# Reading the interface of a helical minibinder

The starting design is a 65-residue minibinder that lays two helices against its target, a baseplate protein J-like domain-containing protein.

Target sequence: MIMWFELLKRIQDVLIVCKVSAPVQLGAVIPQHANVDEIGKIMLVRGSETVNDESIENELLVTIYLEAWVRNDDPDLSVGYARISELEWQIDAALKQMRQAVGSLNEDICVLNGSNYQILDLKVKQKTGDLDALRPLLGSQYTIECRLFDLTREGGIY

Starting binder sequence: HMSYKEQIKEVKKEIKKVGRELLKYLKAHYIGGGDYADEIKELQRELMELYDELDELKEKEREAQ

Structure prediction before any mutation:
Amino acid sequence: MIMWFELLKRIQDVLIVCKVSAPVQLGAVIPQHANVDEIGKIMLVRGSETVNDESIENELLVTIYLEAWVRNDDPDLSVGYARISELEWQIDAALKQMRQAVGSLNEDICVLNGSNYQILDLKVKQKTGDLDALRPLLGSQYTIECRLFDLTREGGIY
Amino acid sequence: HMSYKEQIKEVKKEIKKVGRELLKYLKAHYIGGGDYADEIKELQRELMELYDELDELKEKEREAQ
């Protein structure tokens, strides 16, 4: 499995194992076409992949976007904020656990494409709301930065 | 007493040093068939702490501007 697709699946698997309440989909559609309900939906999207050799030899920066959406039909608009904030709290906890698994060298989490890549770090660099532009849907977008080593590149002694 | 800019430069040097050592052990472990799990785990932890320090220093530098 190619590295970036496997990375999406690893994030999906962590969200599921941590029992985030919304279903997790690989790939994004326009949220109005995604059948988002009060439980919500999470969509994972590949971002950029950038060689970062000036930091450390063989380092890659891979960006993953996570869109979280919930629906609120209640006339009390704060009910929607309560729903999206609960989902964000669950996502935040799951991503923190994933980062901890990376730091403890859990190979089922941190080793990709056989043994060709290793996740060095995973951080949420930004969270952005949707400005309530798509009511009754409420959205939150995470920018997740993943640092990896590409072990297939020539470097050092081996 | 070093400025934030100088502290950032020093942390980046340490990141590169630790990262090069980690890369060497990862290749020896996964490609070379050695057993370096303990060394890799220690270096991985060190590197993640350095990335946190770098982010913290960059935020402090931004706030001081």

Helix 1 sets leucines against target Phe149 and Leu151. Helix 2 runs past target Leu105 and Leu120 to a charged patch, where binder Asp52 and Asp55 form salt bridges. All structures and outcomes here come from computation, and none was measured by experiment.

Each variant is compared with the reference, the best design up to that point. Target residues are identified as such, and all others belong to the binder.

## Helix 2 beside the charged patch

Tyr51 hydrogen-bonds to target Glu59 and rests against target Asp121 and Arg147. Is Tyr51→Trp predicted to make this a better binder?

Result: No, it is about the same, and the reference stays. Tryptophan loses the hydrogen bond but keeps the other contacts and reaches target Leu120, so its broader ring may repay the loss.

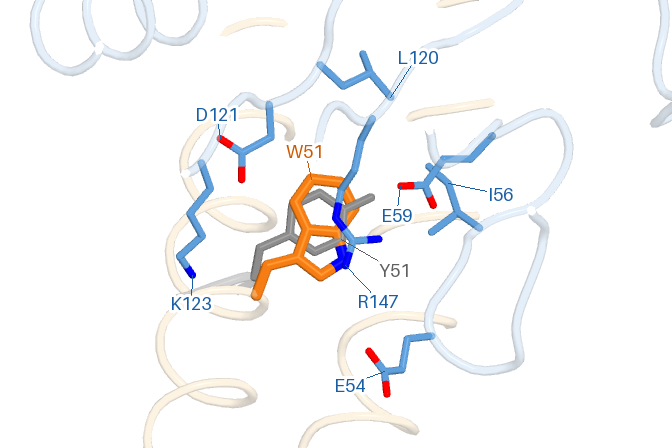
Tyr51→Trp, with the old side chain gray, the new one orange, and target residues including Glu59, Leu120 and Arg147 blue. Dashes in these pictures mark polar contacts in a single prediction; the text counts only contacts that most of the models share.

Leu47→Thr shortens a side chain touching target Ile56 and Leu120, while Tyr51→Asp removes the ring beside target Arg147. Is the pair predicted to be affinity-enhancing, affinity-reducing or neutral?

Result: Affinity-reducing in the model. Thr47 only grazes target Arg147, and Asp51 pairs with target Lys123 but approaches negatively charged target Asp121. Lost packing and repulsion probably outweigh the salt bridge.

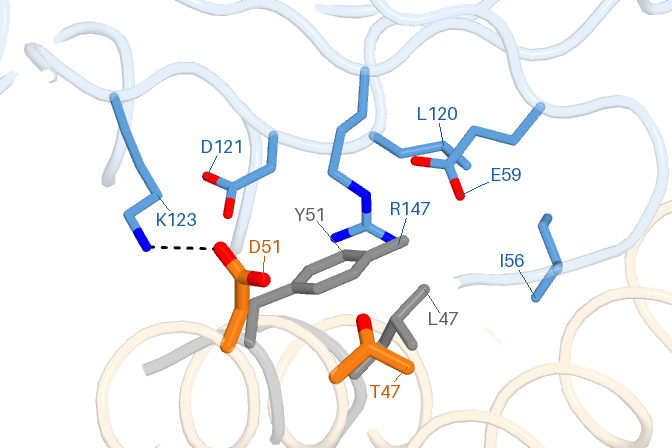
Leu47→Thr and Tyr51→Asp near target Ile56, Asp121 and Lys123.

## Helix 1 and the target's tail

Lys27 lies against target Leu151 and hydrogen-bonds to the backbone of target Arg153 and Gly155. A colleague expects Lys27→Gln to weaken binding. Does the prediction agree?

Result: Yes, predicted binding is far weaker. Glutamine keeps the bond to target Arg153 but loses the other bond and the Leu151 contact. Ile15 and Leu22 also lose packing, so the cost may extend along the helix.

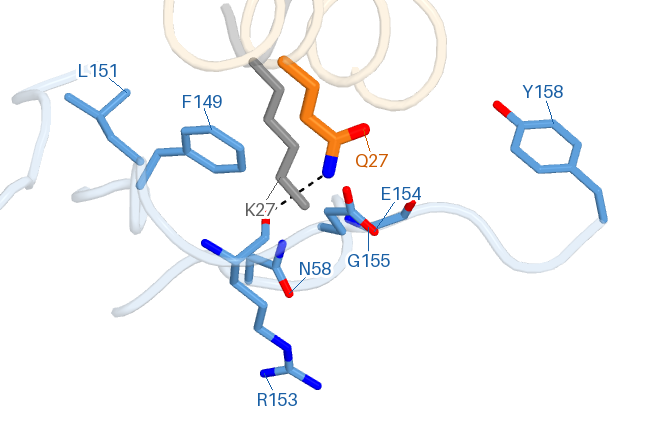
Lys27→Gln beside target Leu151, Arg153 and Gly155.

## The central faces of the helices

Met48 touches target Arg99, Val102, Gly103 and Asp121, and Asp52 forms salt bridges with target Arg99 and Lys123. Do Met48→Phe and Asp52→Gln improve predicted binding?

Result: No, they make it far worse. The variant cannot be placed reliably on the target, so its contacts are unknown. A rigid ring and the loss of a charge are both plausible causes.

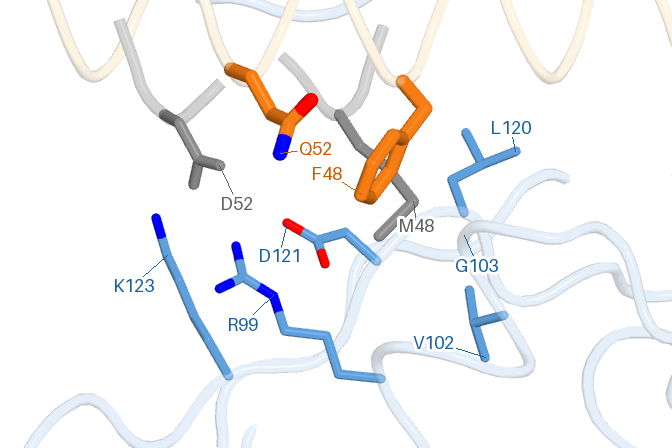
Met48→Phe and Asp52→Gln near target Arg99, Val102 and Lys123.

His29→Val replaces a residue that skims target Glu107, and Leu47→Glu replaces one touching target Ile56 and Leu120. How would you classify the predicted effect on affinity?

Result: Strongly affinity-reducing, as modelled. Val29 makes no lasting contact, Glu47 forms a salt bridge with target Arg147 but lies near target Glu59, and the binder shifts. An acid seems a poor replacement for hydrophobic packing here, though its effect is not isolated.

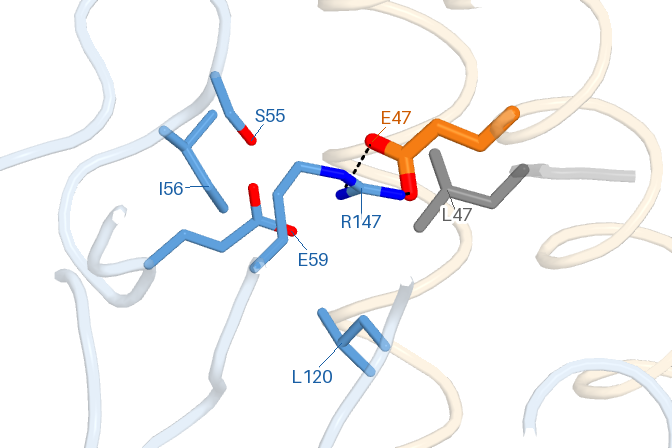
Leu47→Glu among target Ile56, Glu59, Leu120 and Arg147.

Leu22 meets target Phe149, and Met48 lies across target Arg99, Val102, Gly103 and Asp121. Is it true that Leu22→Phe with Met48→His is predicted to bind more poorly?

Result: Yes, by a wide margin. Phe22 keeps its partner and adds target Leu120. His48 hydrogen-bonds to that leucine's backbone but gives up methionine's packing, which may be the greater loss.

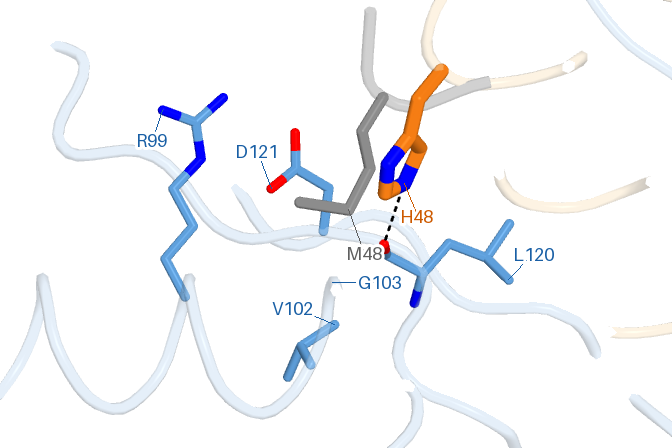
Met48→His near target Arg99, Val102 and Leu120.

Ile15 touches target Ile56, while Tyr51 engages target Glu59, Asp121 and Arg147. Are Ile15→Leu and Tyr51→Asp expected to make a better binder?

Result: No, a worse one. Leu15 meets target Ser55 instead. Asp51 forms salt bridges with target Lys123 and Arg147 but sits near target Asp121 and Glu145. Both Asp51 variants lose ground, suggesting that this patch of mixed charge suits a ring better than a small acid.

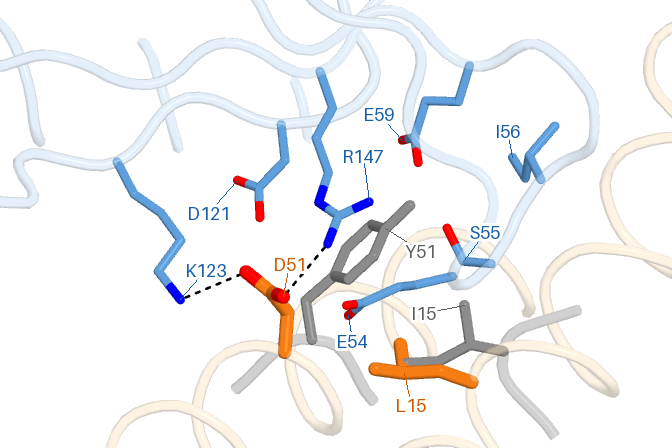
Ile15→Leu and Tyr51→Asp with target Ser55, Ile56, Lys123 and Arg147.

## Around target Leu105 and Gln118

Ala37 makes only glancing contact with target Leu105. Would you class Ala37→His as enhancing, reducing or neutral for predicted affinity?

Result: Enhancing, and this variant becomes the reference. His37 rests against target Leu105, probably covering hydrophobic surface that alanine is too short to reach. Elsewhere, Lys27 loses its contact with target Leu151.

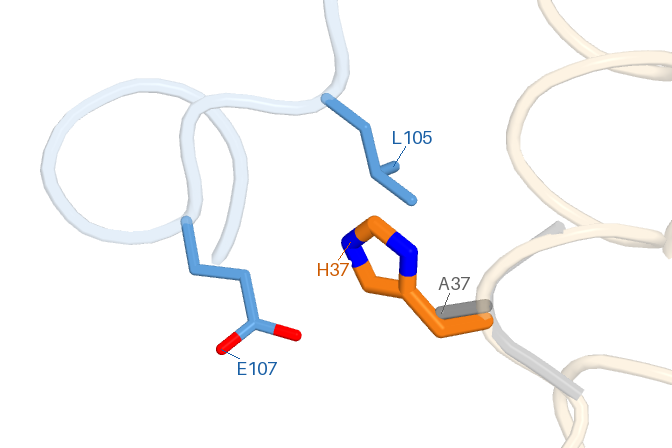
Ala37→His beside target Leu105 and Glu107.

Lys27 now hydrogen-bonds to the backbone of target Arg153, while Gln44 touches target Leu120 and bonds to its backbone. A colleague thinks Lys27→Gln with Gln44→Lys binds more poorly. What is your opinion?

Result: It is predicted to bind more strongly, and both substitutions join His37 in the reference. Gln27 bonds to the backbone of target Leu151 and Arg153. Lys44 bonds to target Gln118 and the backbone of target Val102 and Ile119, with its carbon chain against target Val102 and Leu120. Since Lys27→Gln alone fares badly in the starting design, Lys44 is the likelier contributor, but this pair cannot settle that.

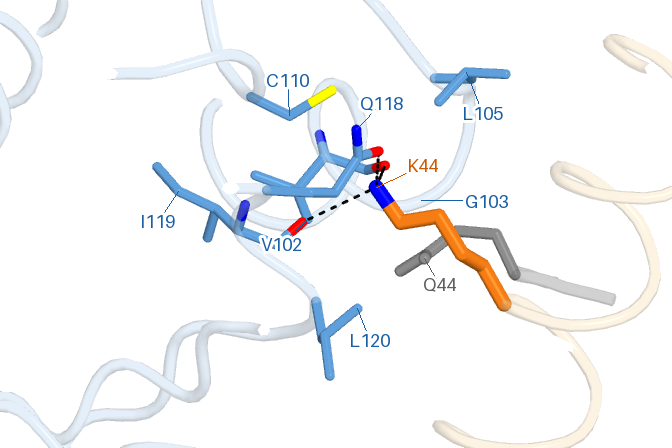
Gln44→Lys among target Val102, Gln118, Ile119 and Leu120.

## Along both helices

Gly19 scarcely reaches target Ile56 and Phe149, while Leu23 contacts both, plus target Asn58. Do Gly19→Ala and Leu23→Arg give a better predicted binder?

Result: No, a worse one. Ala19 meets target Ile56, but Arg23 retains only target Phe149. A long, charged side chain probably fills this largely hydrophobic site less well than leucine.

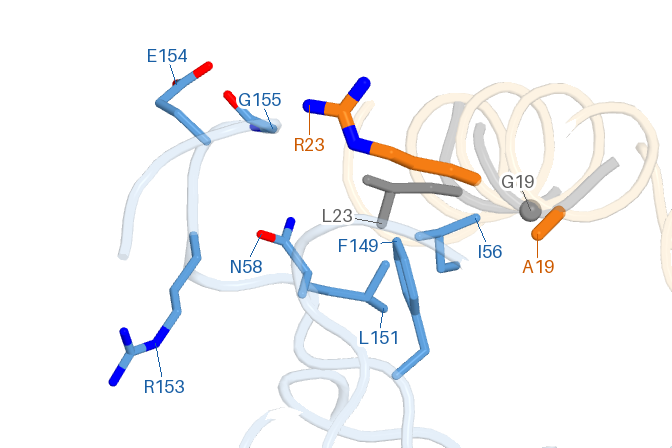
Gly19→Ala and Leu23→Arg near target Ile56, Asn58 and Phe149.

Lys41 leans on target Ser104, and Leu54 brushes target Glu54. Is Lys41→Ser with Leu54→Ala predicted to enhance affinity, reduce it or leave it unchanged?

Result: To reduce it. Ser41 only skims target Gly103, Ser104 and Leu105, and Ala54 has no stable partner. Shortening both side chains may cost surface coverage, and serine also favors a helix less than lysine does.

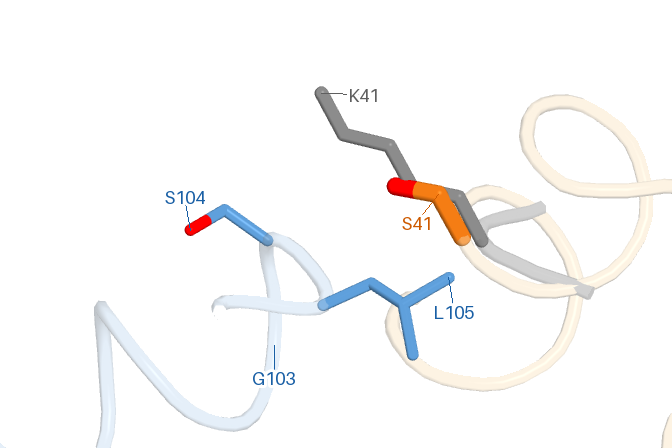
Lys41→Ser beside target Gly103, Ser104 and Leu105.

Lys16 touches target Ser55, and Lys44 hydrogen-bonds to target Val102, Gln118 and Ile119. Is a colleague justified in expecting poorer binding from Lys16→His with Lys44→Met?

Result: Yes, computed binding is much poorer. His16 bonds to the backbone of target Ser55. Met44 fits against target Val102, Leu105 and Leu120 but cannot donate lysine's hydrogen bonds, a likely source of the loss.

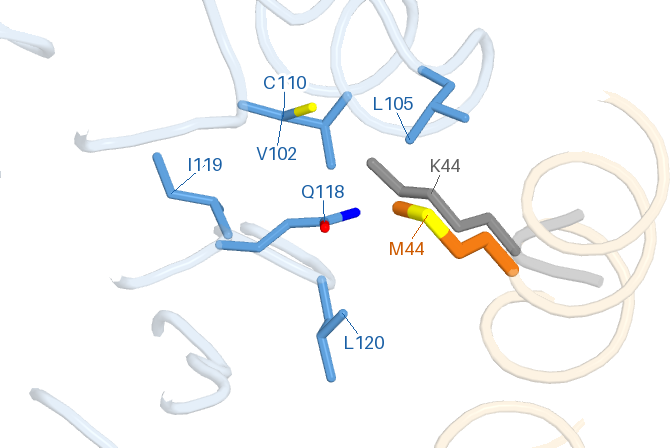
Lys44→Met among target Val102, Leu105, Gln118 and Leu120.

Leu23 spans target Ile56, Asn58 and Phe149. Does Leu23→Val make the modelled binder better?

Result: No, it makes it worse. Valine keeps the hydrophobic partners but misses target Asn58, and Leu26 loses contact with target Gln118. Together with the arginine variant, this suggests that the position needs both reach and hydrophobic character.

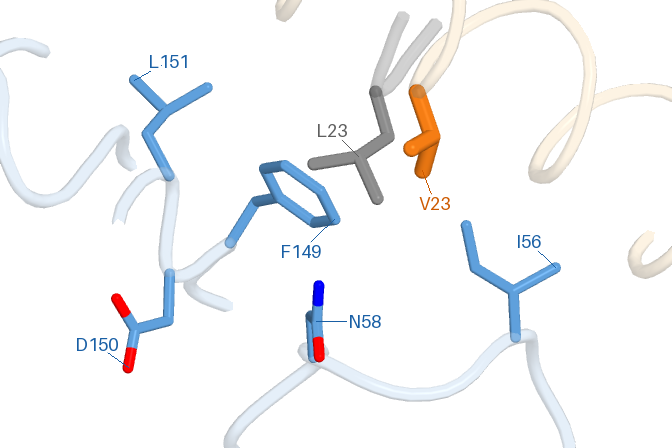
Leu23→Val near target Ile56, Asn58 and Phe149.

## Between the target's helix and strand

Lys44 links target Val102, in a helix, with target Gln118, Ile119 and Leu120, in a strand. How would you classify the predicted affinity effect of Lys44→Ala?

Result: Strongly affinity-reducing in the model. Alanine makes no persistent contact with the target. This lone substitution shows that the lysine side chain matters, although it removes packing and hydrogen bonds together.

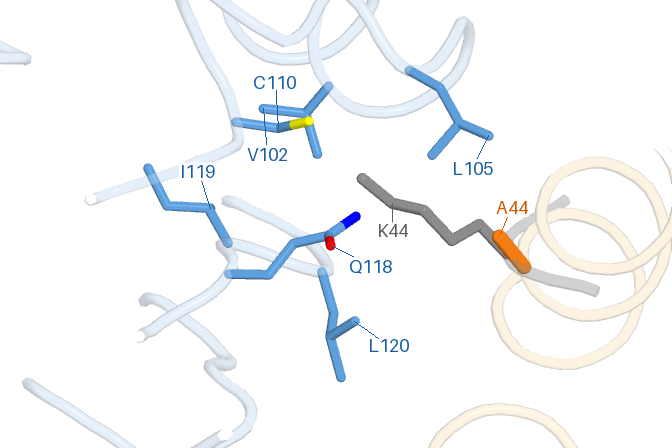
Lys44→Ala with target Val102, Gln118, Ile119 and Leu120.

His37→Lys changes a residue resting on target Leu105, and Lys44→Met changes the link to target Val102, Gln118 and Ile119. Is it true that this variant is predicted to bind more poorly?

Result: Yes, far more poorly. Lys37 still touches target Leu105, and Met44 again meets target Val102, Leu105 and Leu120. Both methionine variants fall sharply with different accompanying substitutions, which suggests that packing cannot replace lysine's amino group.

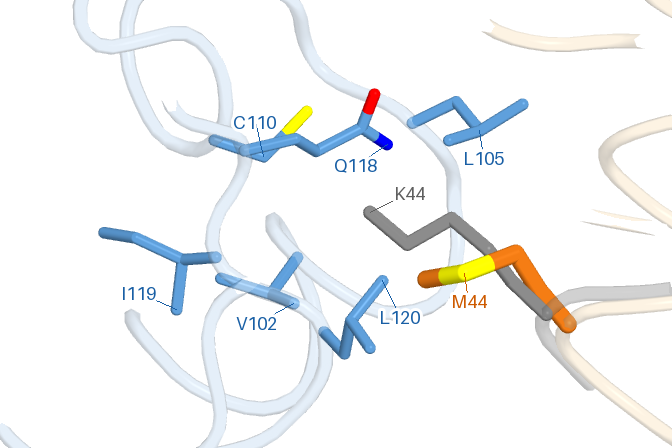
Lys44→Met beside target Val102, Leu105 and Ile119.

## The rim of the interface

Ile31 lies just within reach of target Leu151. Is Ile31→Asp predicted to make a better binder?

Result: No, a worse one. Asp31 holds no contact, and neighboring Tyr30 loses its packing with target Val111 and Leu151. Isoleucine may help indirectly by keeping that tyrosine in place.

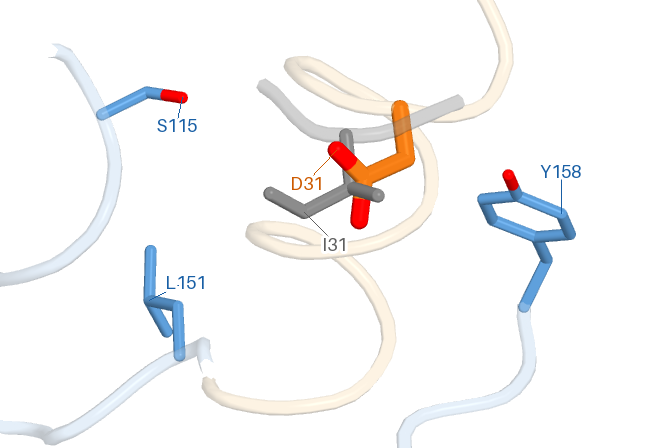
Ile31→Asp near target Ser115, Leu151 and Tyr158.

Lys41 touches target Ser104, while Arg45 has no regular partner on the target. Are Lys41→Val and Arg45→Leu together enhancing, reducing or neutral for predicted affinity?

Result: Enhancing, and both enter the reference. Val41 contacts target Ser104 and Leu105, and Leu45 settles against target Gly103. The nonpolar side chains appear to extend the packed surface, though their separate shares are unknown.

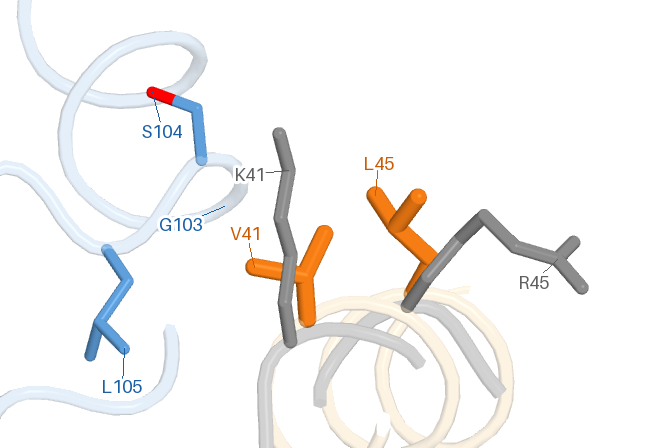
Lys41→Val and Arg45→Leu beside target Gly103, Ser104 and Leu105.

## Near target Ile56 and Arg147

Arg20 rests against target Ile56. Tyr51 now hydrogen-bonds to target Asn52 and Glu59 and touches target Arg147. A colleague expects Arg20→Lys with Tyr51→Trp to weaken binding. Would you agree?

Result: No, predicted binding is comparable, and the reference stays. Lys20 only grazes target Ile56, while Trp51 contacts target Ile56, Leu120, Asp121 and Arg147. Added packing may offset the lost hydrogen bonds.

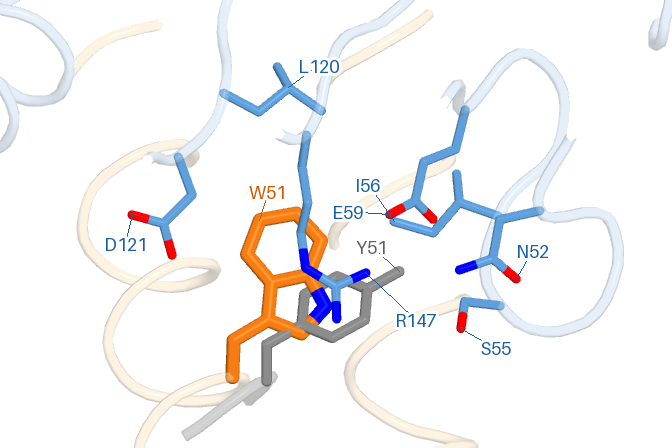
Tyr51→Trp among target Asn52, Ile56, Glu59 and Arg147.

With Arg20 retained, Tyr51→Trp alone replaces the residue bonded to target Asn52 and Glu59. Does it improve predicted binding?

Result: No, it is essentially no different, so tyrosine remains. Tryptophan again trades hydrogen bonds for wider contact with target Ile56, Leu120, Asp121 and Arg147, apparently an even exchange.

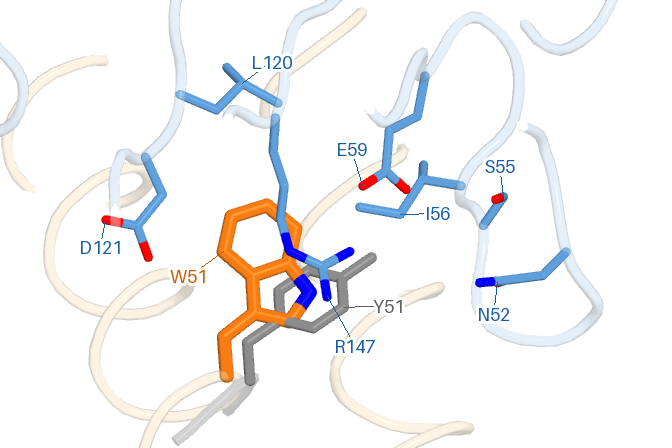
Tyr51→Trp with target Ile56, Leu120, Asp121 and Arg147.

## The whole interface

The best design carries Lys27→Gln, Ala37→His, Lys41→Val, Gln44→Lys and Arg45→Leu. It is predicted to bind far better than the starting design, and its interface is modelled with confidence.

Final binder sequence: HMSYKEQIKEVKKEIKKVGRELLKYLQAHYIGGGDYHDEIVELKLELMELYDELDELKEKEREAQ

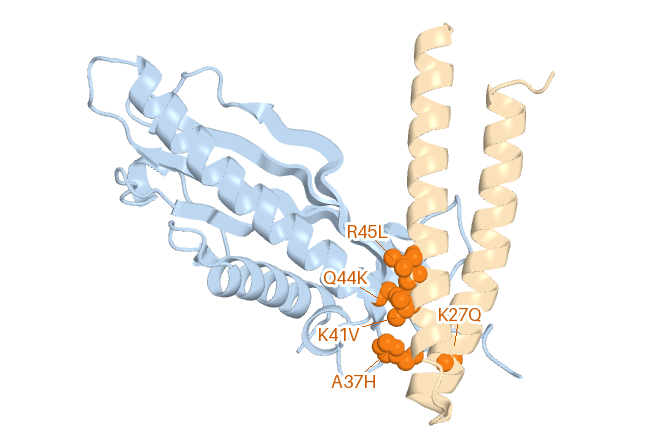
The final complex, with the target pale blue, the binder pale orange and side chains that differ from the start as orange spheres.

The predictions favor lysine at position 44, where a long hydrogen-bond donor reaches target Gln118 and the backbone of target Val102 and Ile119. Around it, they favor covering target Gly103 through Leu105 with His37, Ile40 and the Val41 and Leu45 pair. Farther along helix 2, position 51 accepts either tyrosine or tryptophan, while Asp52 and Asp55 keep salt bridges to the target's basic residues.

On helix 1, the favored design keeps Leu22, Leu23 and Leu26 against target Phe149, with Tyr30 bonded to target Glu107. Gln27 bonds to the backbone of the target's tail, but is supported only alongside His37 and Lys44.

The predictions argue against alanine or methionine at 44, valine or arginine at 23, and aspartate at 31. On the less direct evidence of paired substitutions, they also discourage polar replacements for Leu47, rings in place of Met48, and aspartate at 51. A new salt bridge is no sure gain on this target when it costs packing and brings like charges together.